# A nanobody against CutA, mutation by mutation

A tyrosine stood out in this site, set between a serine and a glutamate in a loop just past the end of a helix. It belonged to the target, the divalent-cation tolerance protein CutA from Candidatus Marinimicrobia. The binder was a 116-residue nanobody (VHH).

Target sequence: MTEYVVLIISASSESESEEIISTLLNKRLIACANLSPKTTSSYWWKGSIEKADEFIITAKTRLSLVGKITEEVKIIHSYEVPEIIALPVLDGSRDYLDWLNDEITSDE

Starting nanobody: QVQLQESGGGLVQAGGSLRLSCVASGRISSSDQMVWFRQAPGKERKFVAAIRRDRTHYAESVKGRFTISRDNAKNTVHLQMNSLKPEDTAVYYCHSVDQDTREHYWGKGTQVTVSS

Predicted structure:
């Protein structure tokens, strides 16, 4: 049912994050993105809690584009299995959602 | 453990060409991604080009001028740099990330200087 999503993408460096954002914007696959400062990720790995420095990209786009975005990100991303998660946009101001739709490419 | 060694840098006139090489020692998986970054004096490291298996990606500033390629038989990644500009002047690093530990491996870098 949801047409729009917020994508959360974790990246291993600021430069990697900037390249991902630039690529997705230039291809009109996302309308906008926010880049976090450096964060510490904590995760389970082989029975232990591990830590890594990472950067979080938050982008807004259409659900139908997530597959194509994933393919583009996989080329750039240093991890073989990058974290890419889509959260549904349940509601928003009409003007904002119209702008979002206008800035991104049609499906395909 | 992976160790990376760059070569092929030097001084070149604007409009010229250079070919950089990065030789990896140690084991690199078949799904390896190798990335060239560059760092100008006083600036942050910037993405240049990446190759994963047979797919490539280029920063917009180098697209059409640089070509990344891999020779798996020799465990080597190349960066062919054509139509060089003074703003391409930087230390060029090859880079990989361990897929299990997320440890970053960097080469020592090779200097590229483009004079006007």
């Amino acid at each position: 049912m949801t047409e729009y999503v917020v994508l959360i993408i974790s990246a291993s460096s600021e430069s990697e994050s900037e390249e991902i954002i630039s690529t997705l914007l230039n291809k009109r696959l996302i309308a906008c993105a926010n880049l976090s400062p450096k964060t510490t990720s904590s995760y389970w790995w082989k029975g232990s809690i591990e830590k890594a420095d990472e950067f979080i990209i938050t982008a807004k786009t259409r659900l139908s584009l997530v597959g194509k975005i994933t393919e583009e990100v996989k080329i750039i991303h240093s991890y073989e299995v990058p974290e890419i998660i889509a959260l549904p946009v349940l509601d928003g101001s009409r003007d904002y959602l119209d702008w979002l739709n206008d800035e991104i490419t049609s499906d395909e | 453990q992976v160790q990376l060694q760059e070569s092929g840098g030097g001084l070149v006139q604007a409009g010229g060409s250079l070919r950089l090489s990065c030789v990896a020692s140690g084991r690199i998986s078949s799904s390896d991604q190798m990335v060239w970054f560059r760092q100008a004096p006083g600036k942050e490291r910037k993405f240049v080009a990446a190759i994963r298996r047979d797919r490539t990606h280029y920063a917009e500033s180098v697209k059409g001028r640089f070509t990344i390629s891999r020779d798996n038989a020799k465990n080597t990644v190349h960066l062919q740099m054509n139509s060089l500009k003074p703003e391409d002047t930087a230390v060029y690093y090859c880079h990989s990330v361990d897929q299990d530990t997320r440890e970053h491996y960097w080469g020592k870098g090779t200097q590229v200087t483009v004079s006007s």

Every structure and outcome here came from computation, and none from experiment. Residues were numbered sequentially along each chain, not by an antibody scheme.

The tyrosine was target Y79, in the loop from H77 to E80. The site also included helical residues such as S15, E18, E19 and I75, and the strand residues Y43 and W45. At the start, the nanobody's CDR1, CDR2 and CDR3 all reached the loop, while its framework lay against the helix carrying S15. Each design was made by mutating the best nanobody so far, the incumbent, and was compared with it.

## 1. V97→Y + T101→Y

The V97→Y + T101→Y design was predicted to bind far less tightly than the incumbent. In CDR3, V97 had rested against target S78 and Y79, while T101 only grazed target Y43. With both tyrosines present, no reliable pose emerged. Two large rings may have crowded the loop, but neither could be blamed individually, and both were dropped.

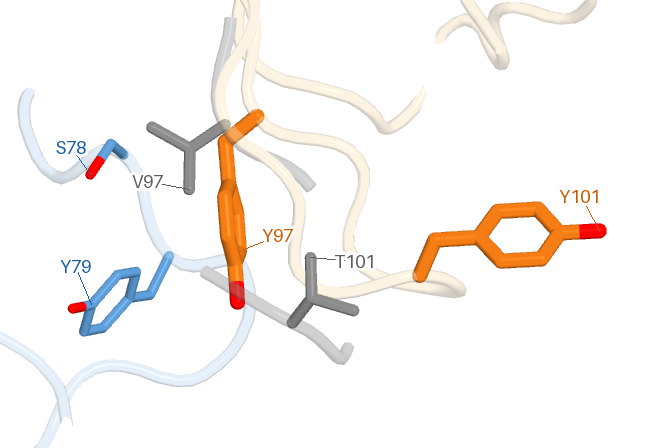
V97→Y + T101→Y laid onto the earlier design's pose near target S78 and Y79, with old side chains gray, new ones orange and target residues blue. Only one of the repeated predictions is pictured each time, with dashes for its possible hydrogen bonds; only those that persist from model to model count as bonds in the text.

## 2. R53→G + Y58→I

With R53→G + Y58→I introduced, predicted affinity rose. In CDR2, R53 had formed a salt bridge with target E80, whereas glycine made no lasting contact. Position 58 only brushed target E19, before and after. Binder R52 also lost a hydrogen bond to the target Y79 backbone, and V97 lost contact with target S78.

These losses did not explain the gain, and neither mutation could be credited alone. Both passed into the new incumbent.

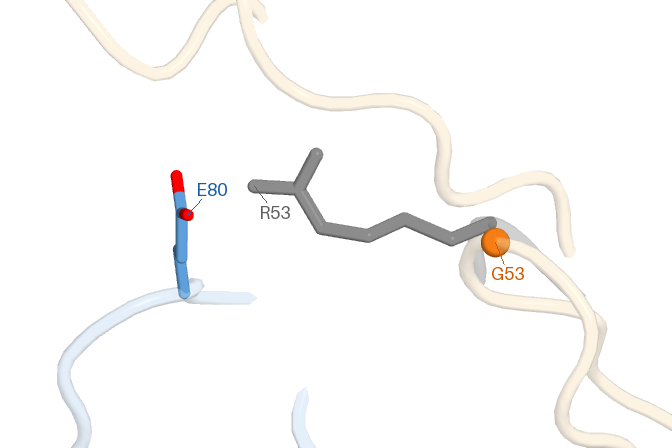
R53→G shown with target E80.

## 3. V97→F

The V97→F design was modelled as forming a tighter complex than the incumbent. Valine had by then touched only target Y79, but phenylalanine packed against both S78 and Y79. The larger nonpolar surface probably covered the target loop better, outweighing the loss of a hydrogen bond from binder H104 to target Y79. F97 was carried forward.

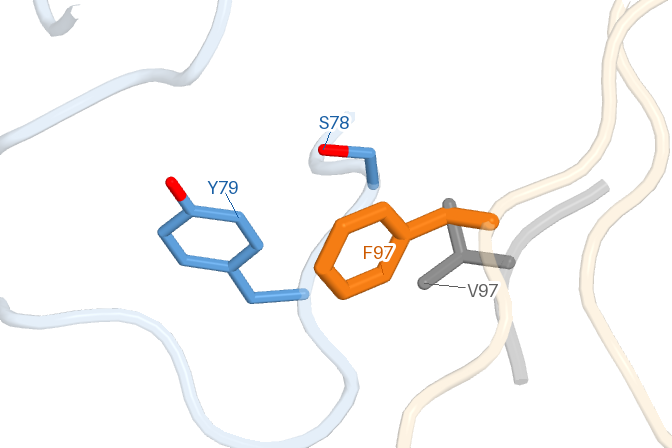
V97→F shown with target S78 and Y79.

## 4. D100→W

The predicted effect of D100→W was a large reduction in binding. In the incumbent's CDR3, D100 hydrogen-bonded through its backbone to target W45 and formed a salt bridge with target K46. The tryptophan design could not be placed with confidence. Its bulky indole may not have fitted beside those residues, and D100 stayed.

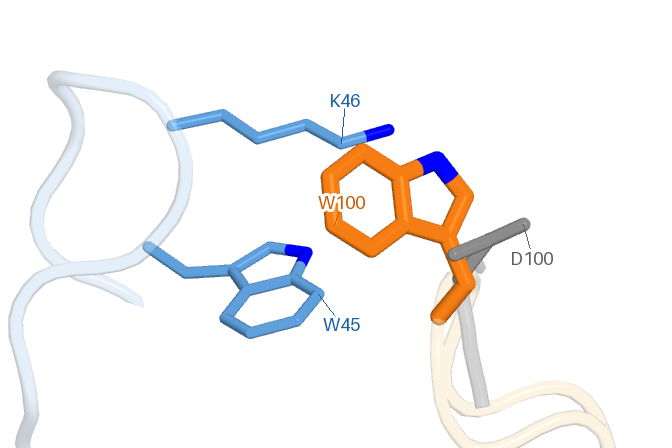
D100→W shown with target W45 and K46.

## 5. R52→S

Against the target, R52→S was predicted to perform far worse than the incumbent. From CDR2, R52 had hydrogen-bonded to the backbone of target K74, H77 and S78, where the helix gave way to the loop. Arginine can donate to several backbone carbonyls at once, which suits the end of a helix. Serine presumably lacked the reach and the donors, and no dependable pose was found.

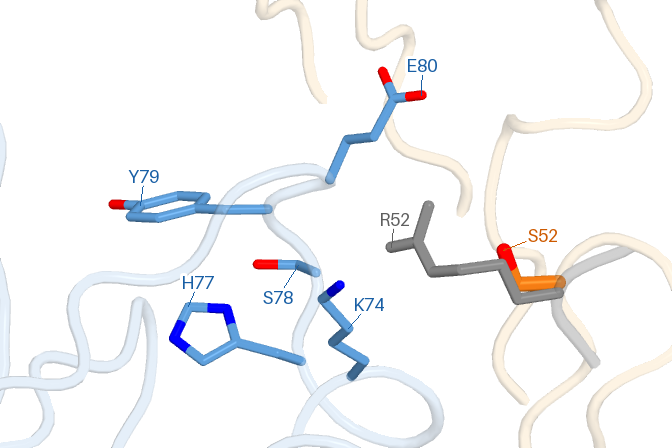
R52→S laid onto the earlier design's pose, with target K74, H77, S78, Y79 and E80.

## 6. F97→Y

Taken alone, F97→Y was expected to weaken binding relative to the incumbent. Tyrosine lay against target S78 and Y79, as phenylalanine had. Binder R52 regained its bond to the target Y79 backbone, but binder R102 lost its packing on that residue. The added hydroxyl may have been unwelcome in a spot suited to a nonpolar group, so F97 remained.

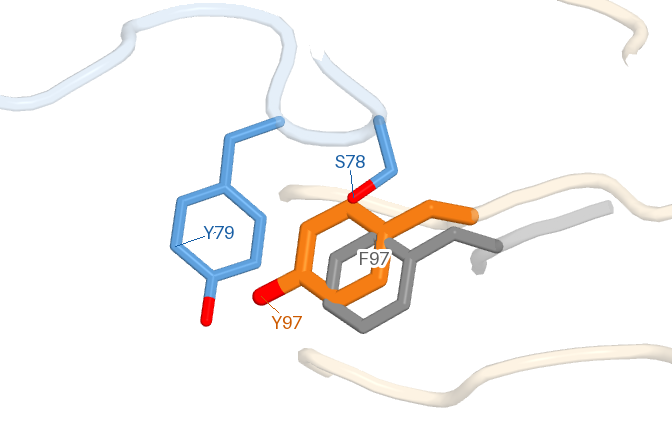
F97→Y shown with target S78 and Y79.

## 7. A59→T

With A59→T in place, computed affinity increased. This CDR2 alanine had scarcely reached target E19, whereas threonine hydrogen-bonded to it. A small hydroxyl-bearing side chain is a good partner for a carboxylate, and the new bond was the likely source of the gain. The T59 design became the incumbent.

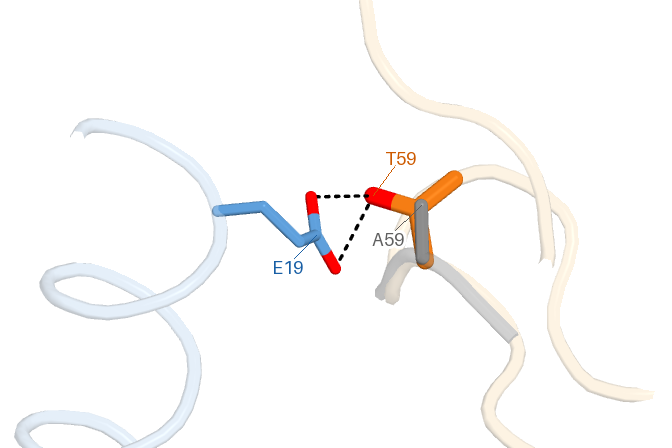
A59→T shown with target E19.

## 8. D100→L

The D100→L complex was predicted to be about as tight as the incumbent's. Leucine kept the backbone hydrogen bond to target W45 but gave up the salt bridge with target K46. Binder R55 also lost a bond to the target E71 backbone.

The salt bridge therefore seemed dispensable, which favored bulk over lost charge as the explanation for D100→W. With nothing gained, the incumbent kept D100.

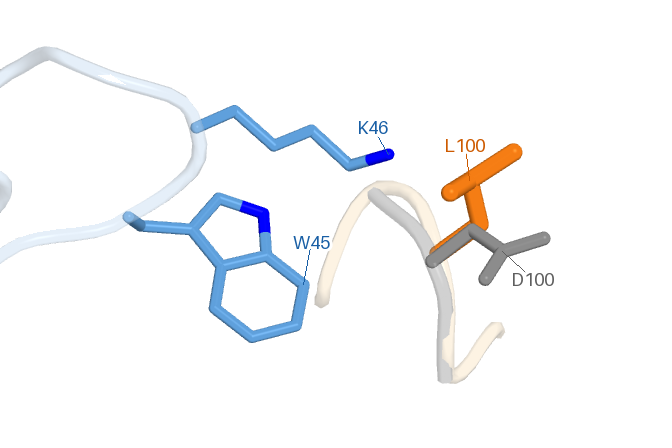
D100→L shown with target W45 and K46.

## 9. T59→H

Judged against the incumbent, T59→H reduced predicted binding. Histidine leaned on target E19 without making threonine's hydrogen bond. Elsewhere, binder R52 gained a bond to the target Y79 backbone and R55 lost its bond to the E71 backbone. Threonine had now outperformed a smaller and a larger residue, neither of which bonded to E19, suggesting that the bond mattered more than simple contact.

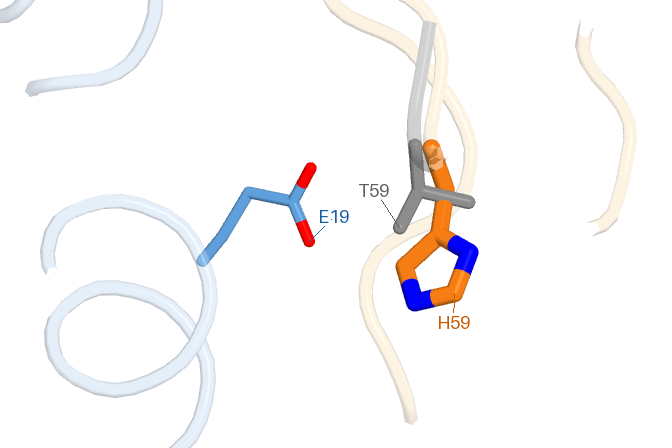
T59→H shown with target E19.

## 10. F97→Q

The F97→Q design fared far worse than the incumbent in the predictions. Glutamine still packed on target S78 and Y79 and even added a hydrogen bond to S78, although binder R102 lost contact with target W45. The new bond apparently could not make up for replacing a nonpolar ring with a flexible amide. Of the residues tried at 97, phenylalanine seemed to offer the best mix of size and hydrophobicity.

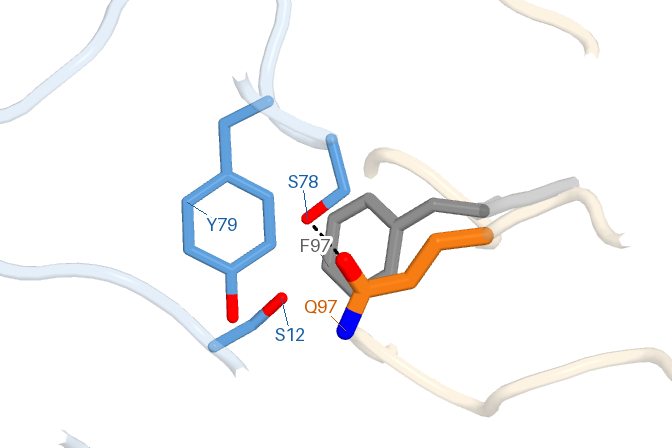
F97→Q shown with target S12, S78 and Y79.

## 11. Q99→M

On its own, Q99→M was predicted to bind much more weakly than the incumbent. In CDR3, Q99 had hydrogen-bonded to the backbone of target S78 and E80 while packing against Y79 and E80. Methionine only skimmed target W45 and E80. Binder F37 also lost contact with target S15, and R102 with target Y79. Methionine is similar in length but has no amide, so the backbone bonds had probably held this part of CDR3 in place.

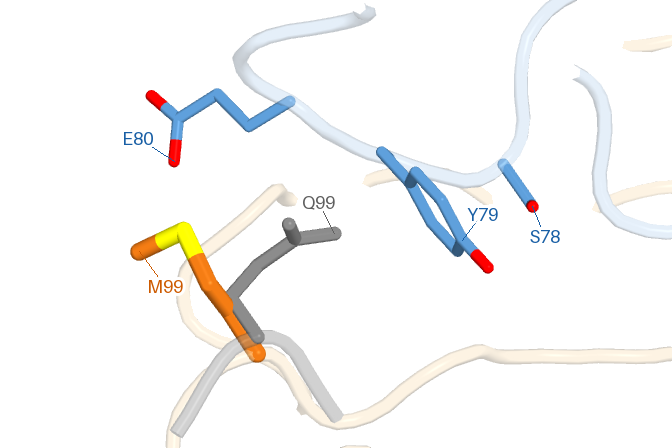
Q99→M shown with target S78, Y79 and E80.

## 12. R52→Q

With R52→Q introduced, predicted affinity fell sharply. Arginine had bonded to the backbone of target K74, H77 and S78, and the glutamine design yielded no trustworthy pose. Glutamine is longer than serine and can donate hydrogen bonds, yet it did not rescue the position. Arginine's full reach, its charge or its multiple donors seemed to be needed.

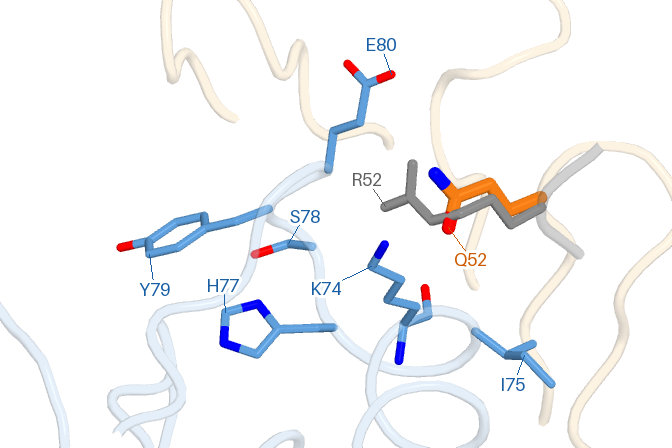
R52→Q laid onto the earlier design's pose, with target K74, I75 and the loop from H77 to E80.

## 13. Q33→R

The Q33→R complex was modelled as weaker than the incumbent's. From CDR1, Q33 had hydrogen-bonded to the backbone of target I75, I76 and H77. Arginine kept the bonds to I76 and H77, packed on H77 and S78, and added a salt bridge with target E16. However, the I75 bond disappeared, as did binder F37's contact with target S15. The longer side chain may have disturbed a close fit that the new contacts could not repay.

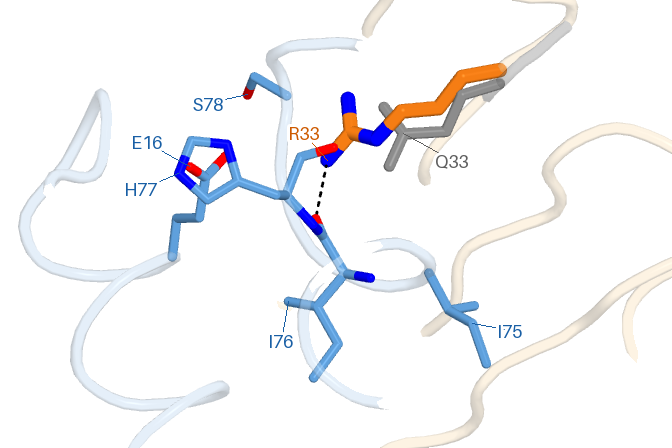
Q33→R shown with target E16, I75, I76, H77 and S78.

## 14. R52→L

The computed effect of R52→L was a steep loss of binding. The nanobody adopted a different pose, with leucine against target N26 and K27, in place of arginine's bonds to the K74, H77 and S78 backbone. A leucine side chain cannot donate hydrogen bonds. Together with the serine and glutamine results, this suggested that R52 anchored the nanobody's orientation.

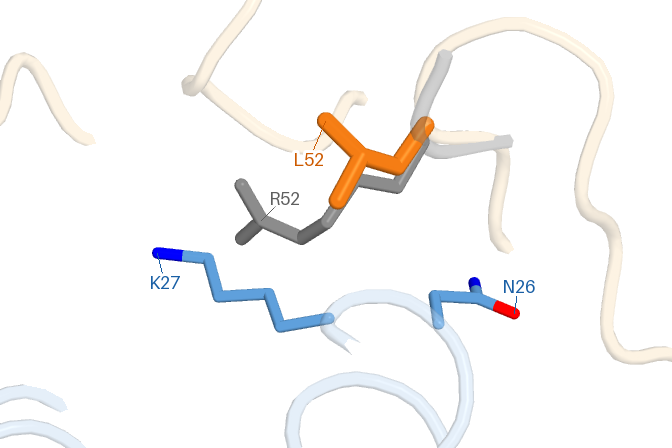
R52→L with the old binder laid onto the new pose, beside target N26 and K27.

## 15. R102→A

Against the target, R102→A was expected to perform much worse than the incumbent. In CDR3, R102 had packed against three target aromatics, Y43, W45 and Y79. Alanine touched only W45, and binder D100 lost its backbone bond to that residue. Arginine's long chain and flat, charged tip are well suited to aromatic rings, and a methyl group was probably too small to span them.

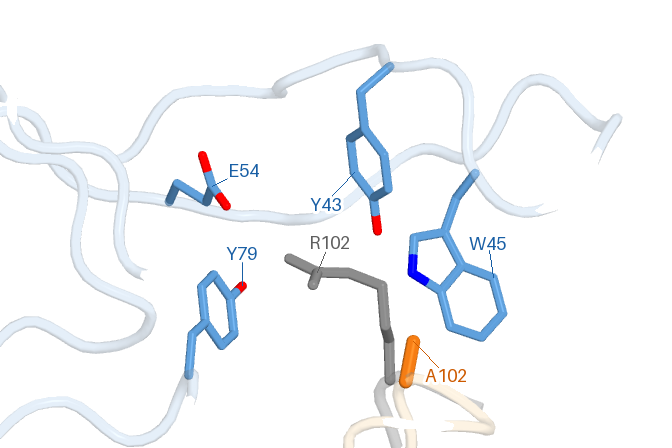
R102→A shown with target Y43, W45, E54 and Y79.

## 16. D100→K + R102→P

Taken together, D100→K + R102→P were predicted to leave binding far weaker than the incumbent's. K100 hardly touched target W45 and K46, losing aspartate's backbone bond and salt bridge. P102 left the three aromatics and merely grazed target E50. Binder Q99 traded its bond to the target S78 backbone for one to V81, and F37 lost contact with target S15.

Lysine may have been repelled by target K46, and proline may have reshaped CDR3, but their effects could not be separated.

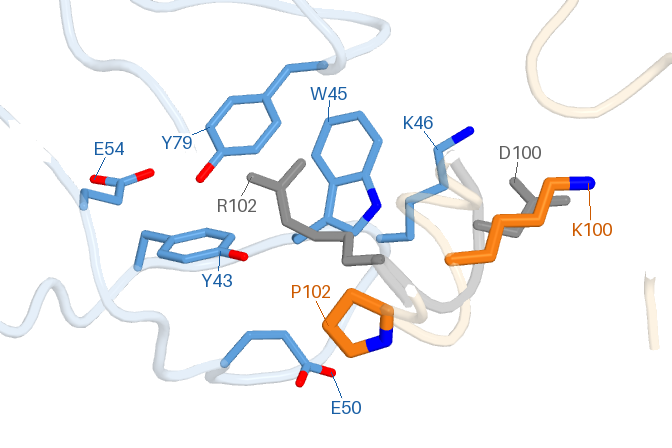
D100→K + R102→P shown with target Y43, W45, K46, E50, E54 and Y79.

## 17. Q99→H + D100→V

With Q99→H + D100→V introduced, modelled affinity dropped steeply. Q99 had bonded to the backbone of target S78 and E80, and D100 had engaged target W45 and K46. No convincing pose remained after the change. The earlier methionine and leucine designs made the loss of Q99 the likelier cause, although neither histidine nor valine was tested alone.

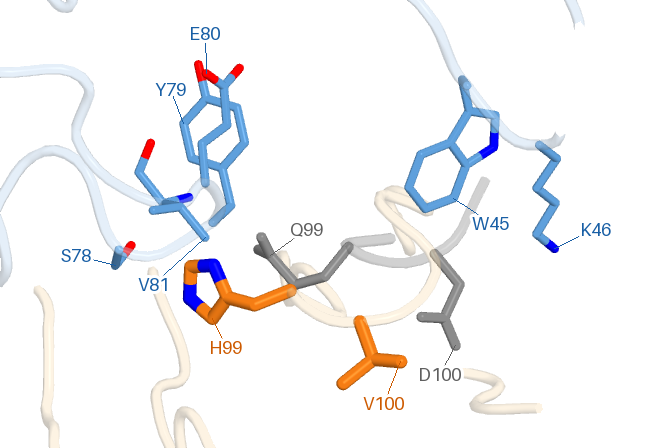
Q99→H + D100→V shown with target W45, K46 and the stretch from S78 to V81.

## 18. Q33→Y

The Q33→Y complex was predicted to be far weaker than the incumbent's. Glutamine had bonded to the backbone of target I75, I76 and H77, whereas the tyrosine design had no pose that could be relied on. A rigid ring probably could neither reproduce those bonds nor bend aside as arginine could. Both larger residues had done worse than glutamine, consistent with limited room.

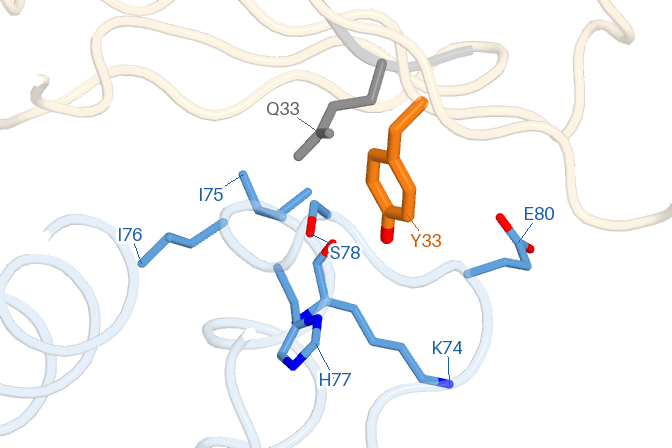
Q33→Y shown with target K74, I75, I76, H77, S78 and E80.

## 19. R102→M

Relative to the incumbent, R102→M lowered predicted binding. Methionine kept arginine's packing on target W45 and Y79 but not on Y43, and binder Q99 lost its bond to the target S78 backbone. The penalty was smaller than alanine's. A long side chain thus seemed to supply part of arginine's contribution, with the rest perhaps coming from its extra reach or charged tip. R102 was retained.

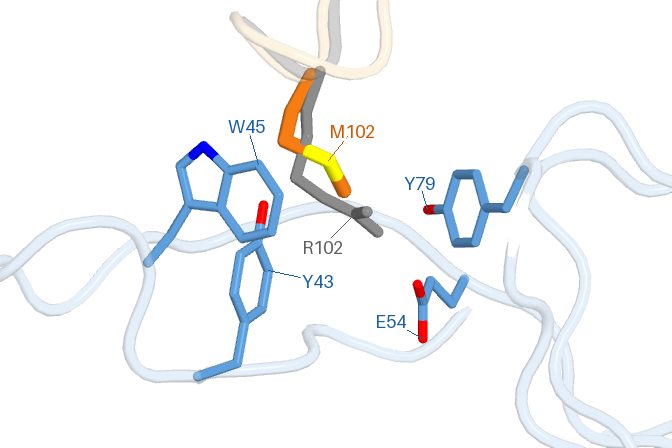
R102→M shown with target Y43, W45, E54 and Y79.

## The best design

Design 7 was the best overall, carrying R53→G + Y58→I + V97→F + A59→T. It was predicted to bind far better than the starting nanobody, with a confidently modelled interface.

Final nanobody: QVQLQESGGGLVQAGGSLRLSCVASGRISSSDQMVWFRQAPGKERKFVAAIRGDRTHITESVKGRFTISRDNAKNTVHLQMNSLKPEDTAVYYCHSFDQDTREHYWGKGTQVTVSS

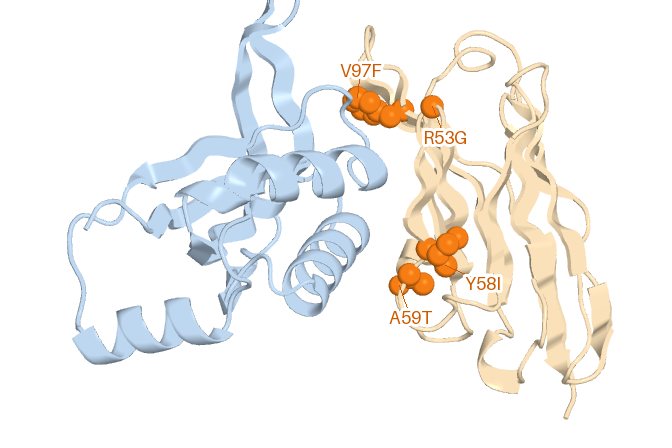
The whole final complex, with the target pale blue, the binder pale orange and side chains that differ from the start as orange spheres.

## What the predictions favored against CutA

Above all, the predictions favored side chains that hydrogen-bonded to the target backbone from K74 to E80. These were arginine at binder position 52 and glutamine at 33 and 99, and every replacement tried there did worse.

The target's aromatic patch favored broad packing, from phenylalanine at binder 97 against S78 and Y79 and from arginine at 102 across Y43, W45 and Y79. Target E19 favored a small hydrogen-bond donor, threonine, at binder 59. Binder F37, R45, K46, F47, R55 and H57 also contacted the target helices, but their preferences went untested.

Some salt bridges appeared expendable. Binder 100 accepted leucine in place of aspartate, and the bridge from 53 to target E80 was lost in an improved design. The changes to avoid, by these predictions, were larger residues at 33, polar groups at 97, histidine at 59, tryptophan at 100, shorter side chains at 102, and anything that gave up the backbone bonds made by 52 and 99.